# Fitting a nanobody to ribosomal protein bS6

A tryptophan lies on the β-sheet of bS6, a protein of the bacterial small ribosomal subunit, offering its broad ring to a nanobody. The structures described here are computer models, and every effect on binding is predicted from them rather than measured.

Target sequence: MQNSSYEVVFIVKPDAAEETLKGILQKVRDTIGGLKGEVAGADEWGKRQFAYLIRNYQDGYYFLVTFSGAPSVPKEVERTLRLNENVLRYQTVRIIREKSAAATRESQEVKSV

Starting nanobody: QVQLVESGGGVVQAGGSLRLSCAASGSISYIIVMAWYRQAPGNVRRLVAAIEVIFGGINYEDSVRGRFTISRDNAENTVSLQMNSLKPEDTAIYYCNVEYYSYRSGRIVDSWGQGTQVTVSS

This is the structural model for those sequences.
């Protein structure tokens, strides 16, 4: 099975309790591990003010999770985040460059053949 | 450290147009926001327009909405500000601002351009 590297950035409501924040992060880790993926890194960027309101919030907690696995892994991670009412936004990208031990994109030679 | 190069400022008559451009280069990990701010003499620097790069949201100061358009070129890490229907009160130094996650420092930081003068004459 060919594994790819991914990053997901997600934002959590600013009024979420610390245990809720850690629970969301743990659930993301568990989702990745349950699909035989591997978490390469998890960074808490902290609370950040937005340049505009997101669902009437002026700020939120930003998280970056870097992981690898089959293509089903990022789909299930996004489903997990979409279903959590405390998650304001999320975005996943595939990495093939030297970002957190993973490339920004998978090798183009493999993909273009 | 991210370096920002601004261009496109100048002098224009009221009702005219200008296009500002800002290119970001250097050790950029993840760009989060690209924005334009302005500072008129005797005033604080204020947000004019911003793009949330990851999520795509766009915000404008109320006084420029409908007249200014912010845009970015993903391939070149460039943000532009198209300024139409310019008024004398738009006269200011315009600054490019980029917020990004620095893998090296492990936190969100920002960088500022040196500023470009926009002068709108009556």
């Amino acid at each position: 099975m060919q594994n790819s590297s991914y990053e997901v950035v997600f934002i959590v409501k600013p009024d979420a309790a610390e245990e809720t924040l850690k629970g969301i992060l743990q659930k993301v880790r568990d989702t990745i591990g349950g699909l035989k993926g591997e978490v390469a890194g998890a960074d808490e960027w902290g609370k950040r003010q937005f340049a505009y309101l997101i669902r009437n919030y002026q700020d939120g907690y930003y998280f970056l999770v870097t992981f690898s696995g089959a293509p089903s892994v990022p789909k299930e991670v996004e489903r997990t985040l979409r279903l959590n009412e405390n998650v304001l936004r999320y975005q996943t990208v595939r990495i093939i460059r030297e970002k957190s031990a993973a490339a920004t994109r998978e090798s183009q030679e493999v993909k273009s053949v | 450290q991210v370096q920002l190069v601004e261009s496109g400022g100048g002098v224009v008559q009221a009702g005219g147009s200008l296009r500002l451009s800002c290119a970001a280069s250097g050790s950029i990990s993840y760009i989060i926001v690209m924005a334009w701010y302005r500072q008129a003499p005797g005033n604080v620097r204020r947000l004019v327009a911003a793009i949330e790069v990851i999520f795509g949201g766009i915000n404008y100061e109320d006084s420029v909405r409908g007249r200014f358009t912010i845009s970015r070129d993903n391939a070149e890490n460039t943000v532009s500000l198209q300024m139409n229907s310019l008024k004398p009160e738009d006269t200011a130094i315009y600054y490019c601002n980029v917020e990004y996650y620095s893998y090296r420092s492990g936190r969100i930081v920002d960088s500022w351009g040196q500023g470009t003068q926009v002068t709108v004459s009556s």

Numbering is sequential along each chain, without an antibody scheme. The target's tryptophan, Trp45, meets binder residues Tyr30 and Ile32 of CDR1 and Tyr101 and Ile108 of CDR3. CDR2 covers the target's Val9, Ile11 and Tyr52, while binder Glu52 and Glu99 form salt bridges with target Arg48.

## The sheet face and its margins

Trial 1 assesses G57N, whose predicted binding is on par with that of the starting design. Binder Gly57, in CDR2, only grazes target Tyr52. The variant cannot be positioned reliably, so any role for the new amide is unknown, and glycine stays.

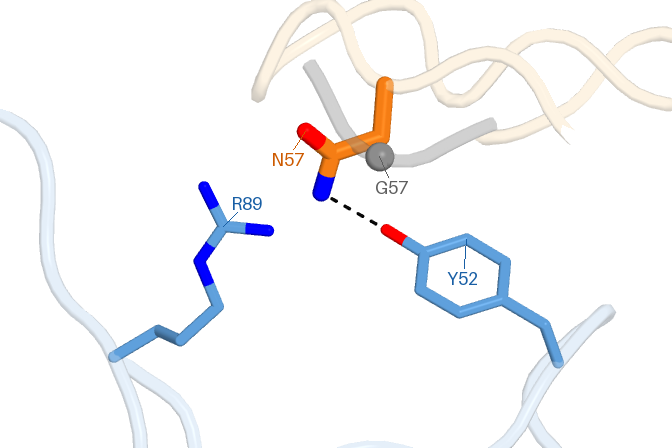
G57N, with the old residue in gray, the new in orange, and target Tyr52 and Arg89 in blue. Throughout, dashed lines are the polar contacts of just the one model drawn; only those that persist from model to model count as bonds in the text.

In trial 2, Y101E is predicted to weaken binding. Binder Tyr101 lies against target Asp43, Trp45 and Leu64. The variant's geometry is uncertain, but glutamate plausibly gives up aromatic packing while bringing a negative charge near Asp43.

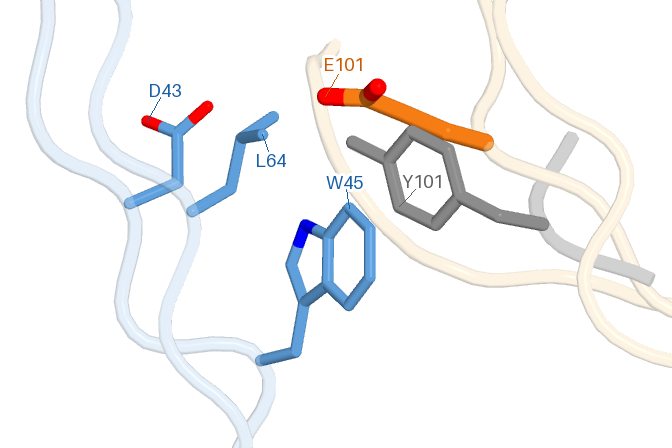
Y101E beside target Asp43, Trp45 and Leu64.

Carrying F55L, the binder of trial 3 is expected to attach about as firmly as before. Phe55 of CDR2 packs against target Val9, Ile11, Arg89, Tyr90 and Gln91. In a shifted pose, leucine contacts target Ile11, Phe50, Ile54 and Arg89 and retains a backbone hydrogen bond to Arg89, while binder Glu52 gains a hydrogen bond to the backbone of target Ala51. Another hydrophobic side chain thus seems acceptable, but it offers no advantage and is not kept.

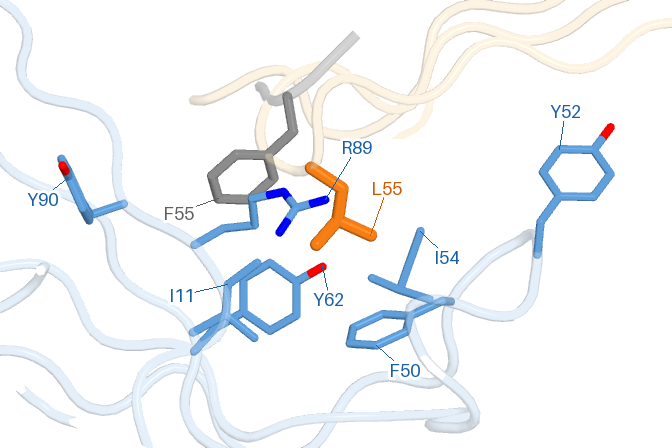
F55L among target Ile11, Phe50, Ile54 and Arg89.

Engineered into the same design in trial 4, F55Y loosens predicted binding. No dependable pose emerges. Since tyrosine adds only a hydroxyl, the likely cost is placing a polar group in the greasy patch around target Val9 and Ile11.

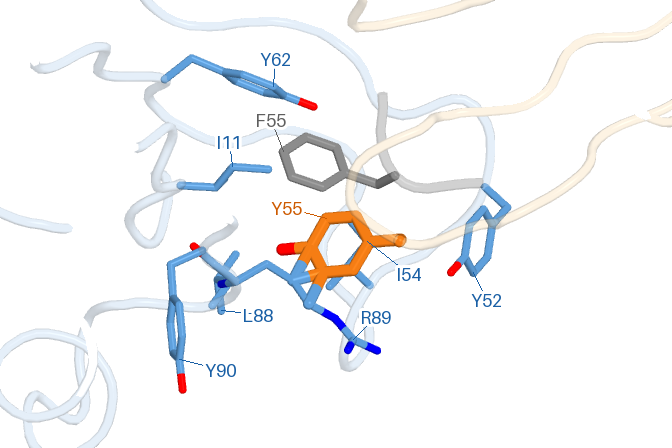
F55Y with target Ile11, Tyr62, Arg89 and Tyr90.

With Y103S present in trial 5, the modelled hold stays about the same. Tyr103 of CDR3 merely brushes target Ser100, and serine finds no lasting partner. The pose shifts and binder Tyr30 reaches target Arg105, without net benefit. The ring appears to contribute little.

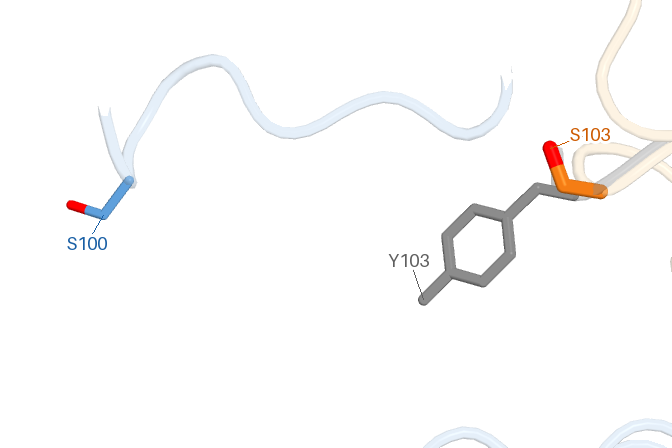
Y103S near target Ser100.

Trial 6 examines Y30R, and computed binding roughly matches the best design so far. Binder Tyr30 hydrogen-bonds to target Glu7 and rests against Glu7, Trp45 and Leu64. Arginine might compensate by pairing with Glu7, but the model is too uncertain to show this.

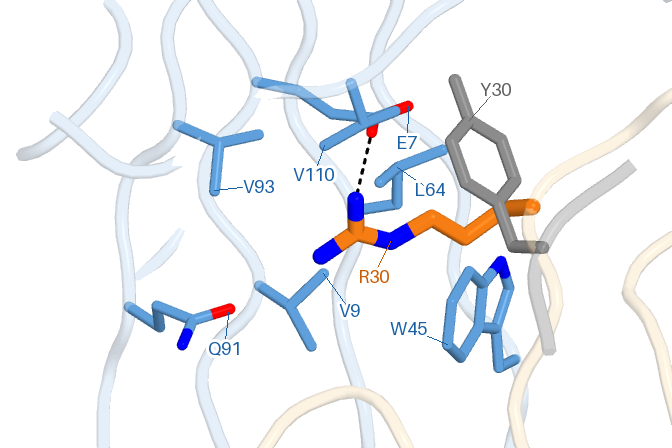
Y30R with target Glu7, Trp45 and Leu64.

## From Arg48 to Tyr52, and the neighboring strands

In trial 7, the prediction for A50D is weaker binding. Ala50 of CDR2 sits just within reach of target Ala51. The variant has no trustworthy pose, though a carboxylate here may lose water without gaining a partner.

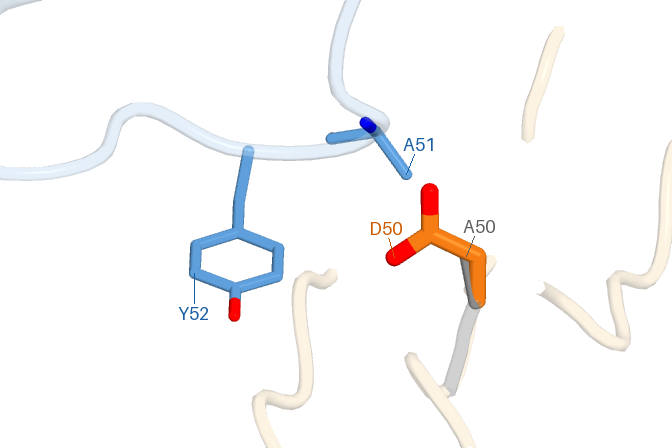
A50D laid onto the earlier design's pose, with target Ala51 and Tyr52.

Carrying V33P in trial 8, the binder is expected to attach less firmly. Val33 of CDR1 hardly meets target Arg48, and the variant's placement is unresolved, so contacts do not explain the loss. Proline may distort the backbone beside binder Ile32.

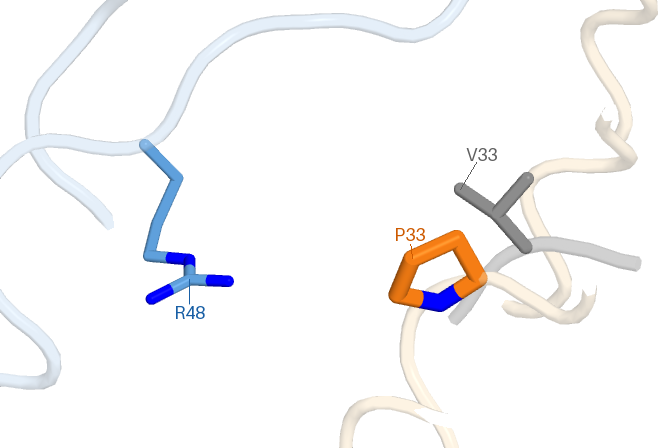
V33P near target Arg48.

Introduced in trial 9, E99D preserves predicted binding. Glu99 of CDR3 pairs with target Arg48, and aspartate offers the same charge on a shorter arm. Whether the salt bridge survives is unclear because the pose is uncertain.

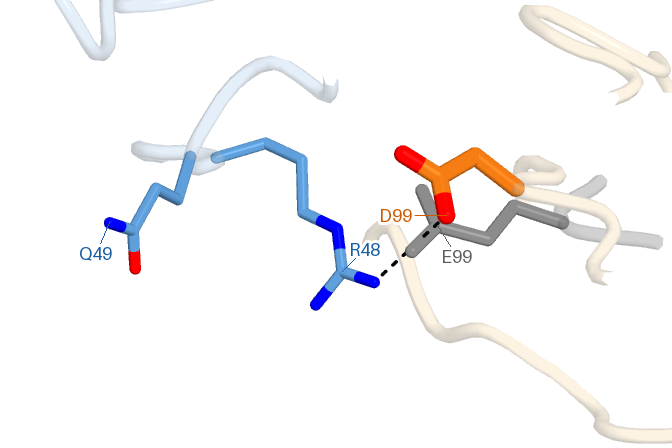
E99D with target Arg48 and Gln49.

With G57Y in place in trial 10, the computed grip is essentially unchanged. Where glycine scarcely reaches the target, tyrosine lies against its Tyr52 and Arg89 and hydrogen-bonds to Arg89. However, the pose moves and binder Glu52 loses its salt bridge to target Arg48. Gain and loss may cancel, and the substitution is not kept.

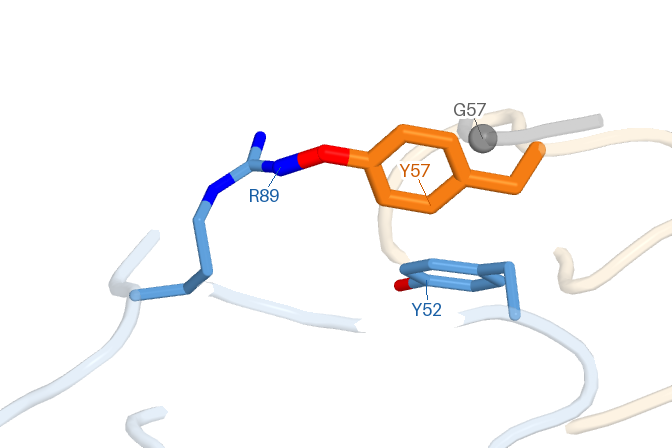
G57Y beside target Tyr52 and Arg89.

Trial 11 assesses F55E, whose predicted binding is weaker than that of the best design so far. The model cannot settle on a pose, but a charged group is probably a poor replacement for the ring covering target Val9 and Ile11, even with Arg89 nearby.

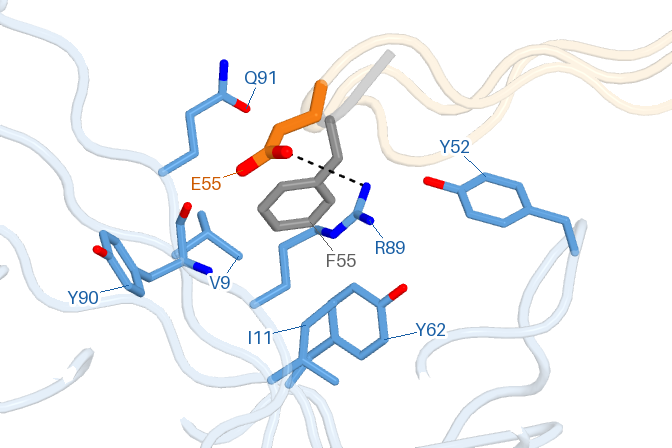
F55E among target Val9, Ile11 and Arg89.

In trial 12, F55N is predicted to weaken binding, again without a reliable structure. Asparagine is neutral, so charge alone cannot explain the losses at this position. Of the replacements tried, only leucine matches phenylalanine, suggesting that the patch around target Ile11 needs a nonpolar partner. The starting design still stands.

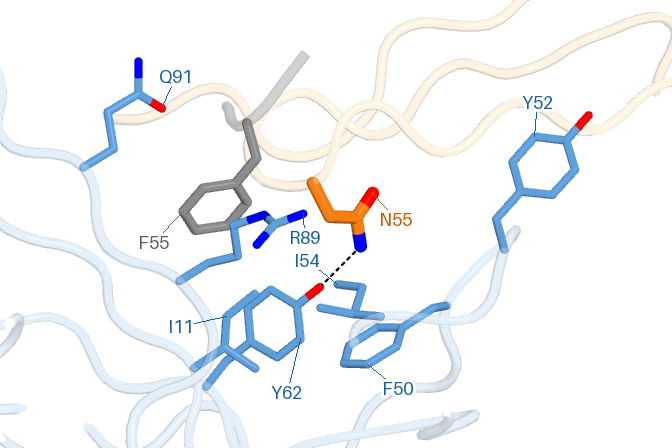
F55N with target Ile11, Phe50 and Arg89.

## Where CDR3 meets the sheet

Carrying E99A in trial 13, the binder is expected to attach far more firmly. Alanine gives up the salt bridge to target Arg48 and packs against that residue instead. The pose shifts, binder Glu52 also releases Arg48, and Asp110 of CDR3 takes over as its charged partner. The binder's framework Leu47 now meets target Ala51, and its Ile108 reaches target Tyr62.

The small side chain seems to let the surfaces settle into a better fit, so an existing salt bridge is not always worth protecting. E99A is carried forward.

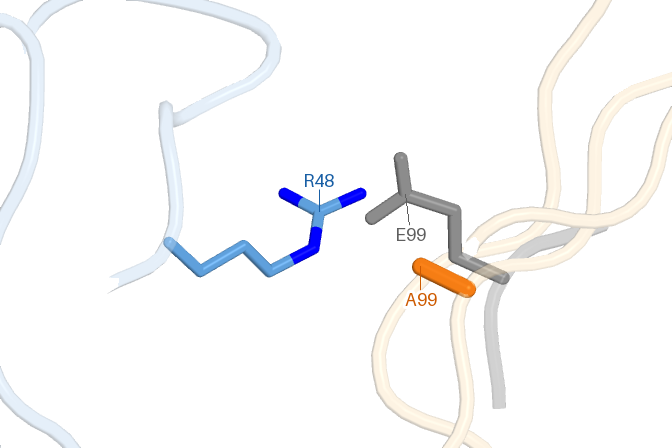
E99A beside target Arg48.

Engineered into this new design in trial 14, A99L loosens predicted binding. Leucine keeps the contact with target Arg48 and adds Phe50, while binder Val33 reaches target Tyr57. Yet the shifted binder loses packing between its Ile32, Leu47 and Glu52 and the target's Tyr62, Ala51 and Tyr52, respectively. Extra bulk probably disturbs the fit that alanine allows.

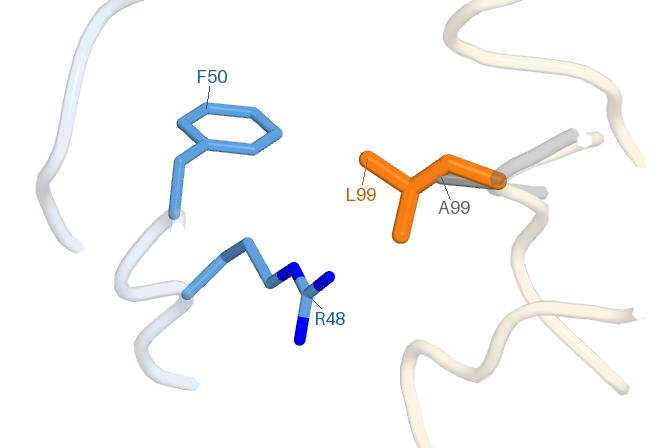
A99L with target Arg48 and Phe50.

With Y101R present in trial 15, the modelled hold slackens. Binder Tyr101 rests on target Trp45, whereas arginine contacts target Leu64 and forms a salt bridge with Glu7. The altered pose adds other contacts, including a hydrogen bond from binder Asn97 to target Arg48, but draws binder Tyr30 off target Trp45 and Leu64, and binder Ile32 off target Tyr62. Both charges have now fared worse than tyrosine, which suggests that the ring's packing matters.

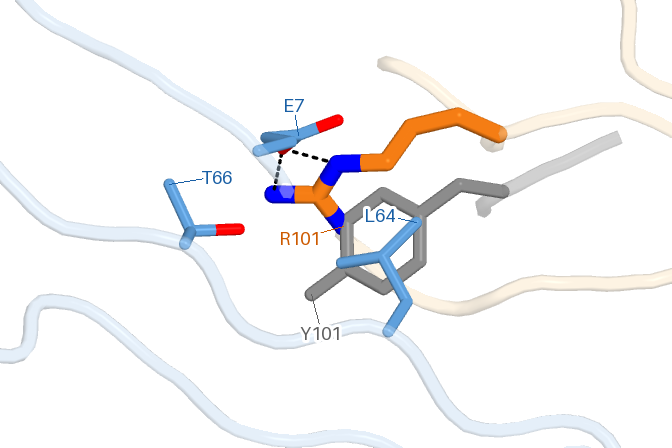
Y101R with target Glu7, Leu64 and Thr66, the old binder laid onto the new pose.

## The polar residues around the site

Trial 16 examines G56K, and its computed binding is stronger than that of the best design so far. Gly56 of CDR2 has no consistent target contact, and lysine only skims target Gln91, so contacts do not account for the gain. A change in loop shape or overall charge may contribute. G56K is kept alongside E99A.

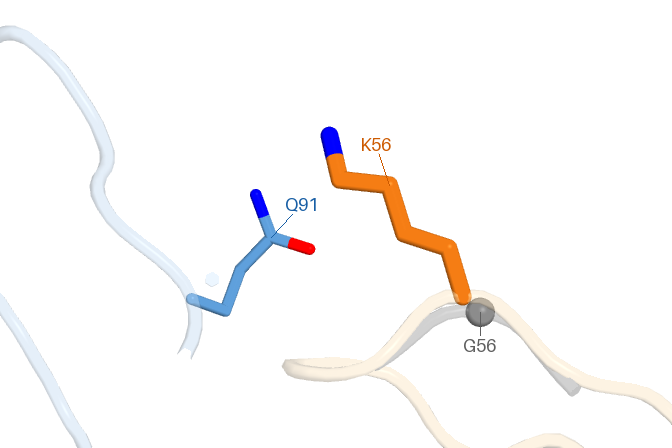
G56K near target Gln91.

In trial 17, D110L is predicted to weaken binding greatly. Binder Asp110 forms a salt bridge with target Arg48, while leucine makes only glancing contact with target Leu53. As the pose moves, binder Ile32 and Leu47 lose packing against target Tyr62 and Ala51, and binder Glu52 loses a hydrogen bond to target Tyr52. The charge pair appears to anchor the wider arrangement.

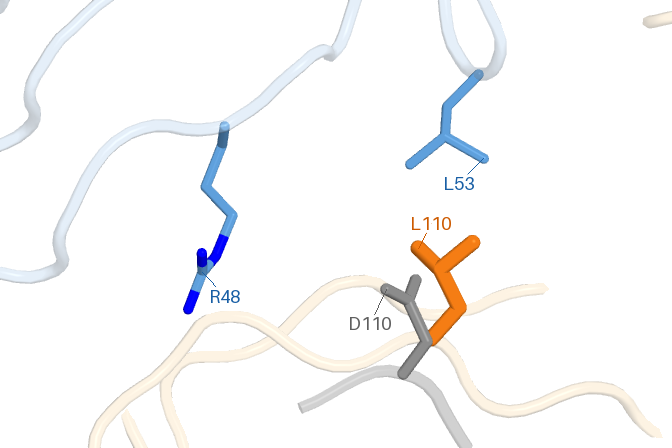
D110L with target Arg48 and Leu53.

Carrying E52L in trial 18, the binder is expected to attach far less firmly. In the best design so far, Glu52 of CDR2 lies against target Tyr52, hydrogen-bonds to it, and forms a salt bridge with target Arg89. Leucine, in a shifted pose, retains only the packing, so the carboxylate's polar bonds probably supply much of this position's value.

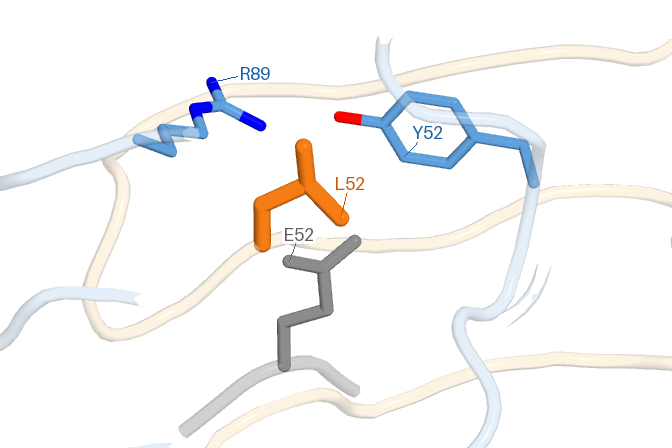
E52L beside target Tyr52 and Arg89.

## The whole interface

The best design overall is G56K+E99A. It is predicted to bind far better than the starting nanobody, with moderate confidence in the modelled interface.

Final nanobody: QVQLVESGGGVVQAGGSLRLSCAASGSISYIIVMAWYRQAPGNVRRLVAAIEVIFKGINYEDSVRGRFTISRDNAENTVSLQMNSLKPEDTAIYYCNVAYYSYRSGRIVDSWGQGTQVTVSS

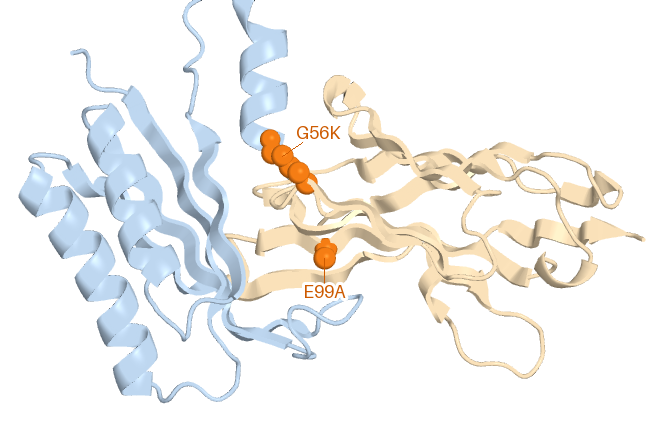
The final complex, with the target in pale blue, the binder in pale orange, and the G56K+E99A side chains as orange spheres.

The predictions favor a binder that covers the sheet with aromatic and aliphatic side chains. Its Tyr30, Ile32, Ile54, Tyr101 and Ile108 surround target Trp45, and its Phe55 covers target Val9 and Ile11, with leucine a comparable choice at 55 in the starting design. Two acidic binder residues complete the fit, Asp110 facing target Arg48 and Glu52 facing target Tyr52 and Arg89. A small alanine is preferred at binder position 99, and lysine is preferred to glycine at 56 for less clear reasons.

On the binder, the predictions disfavor polar groups at 55, charges at 101, bulk or acidity at 99, aspartate at 50, proline at 33, and leucine in place of either paired acid. They favor judging each new contact together with what it displaces elsewhere.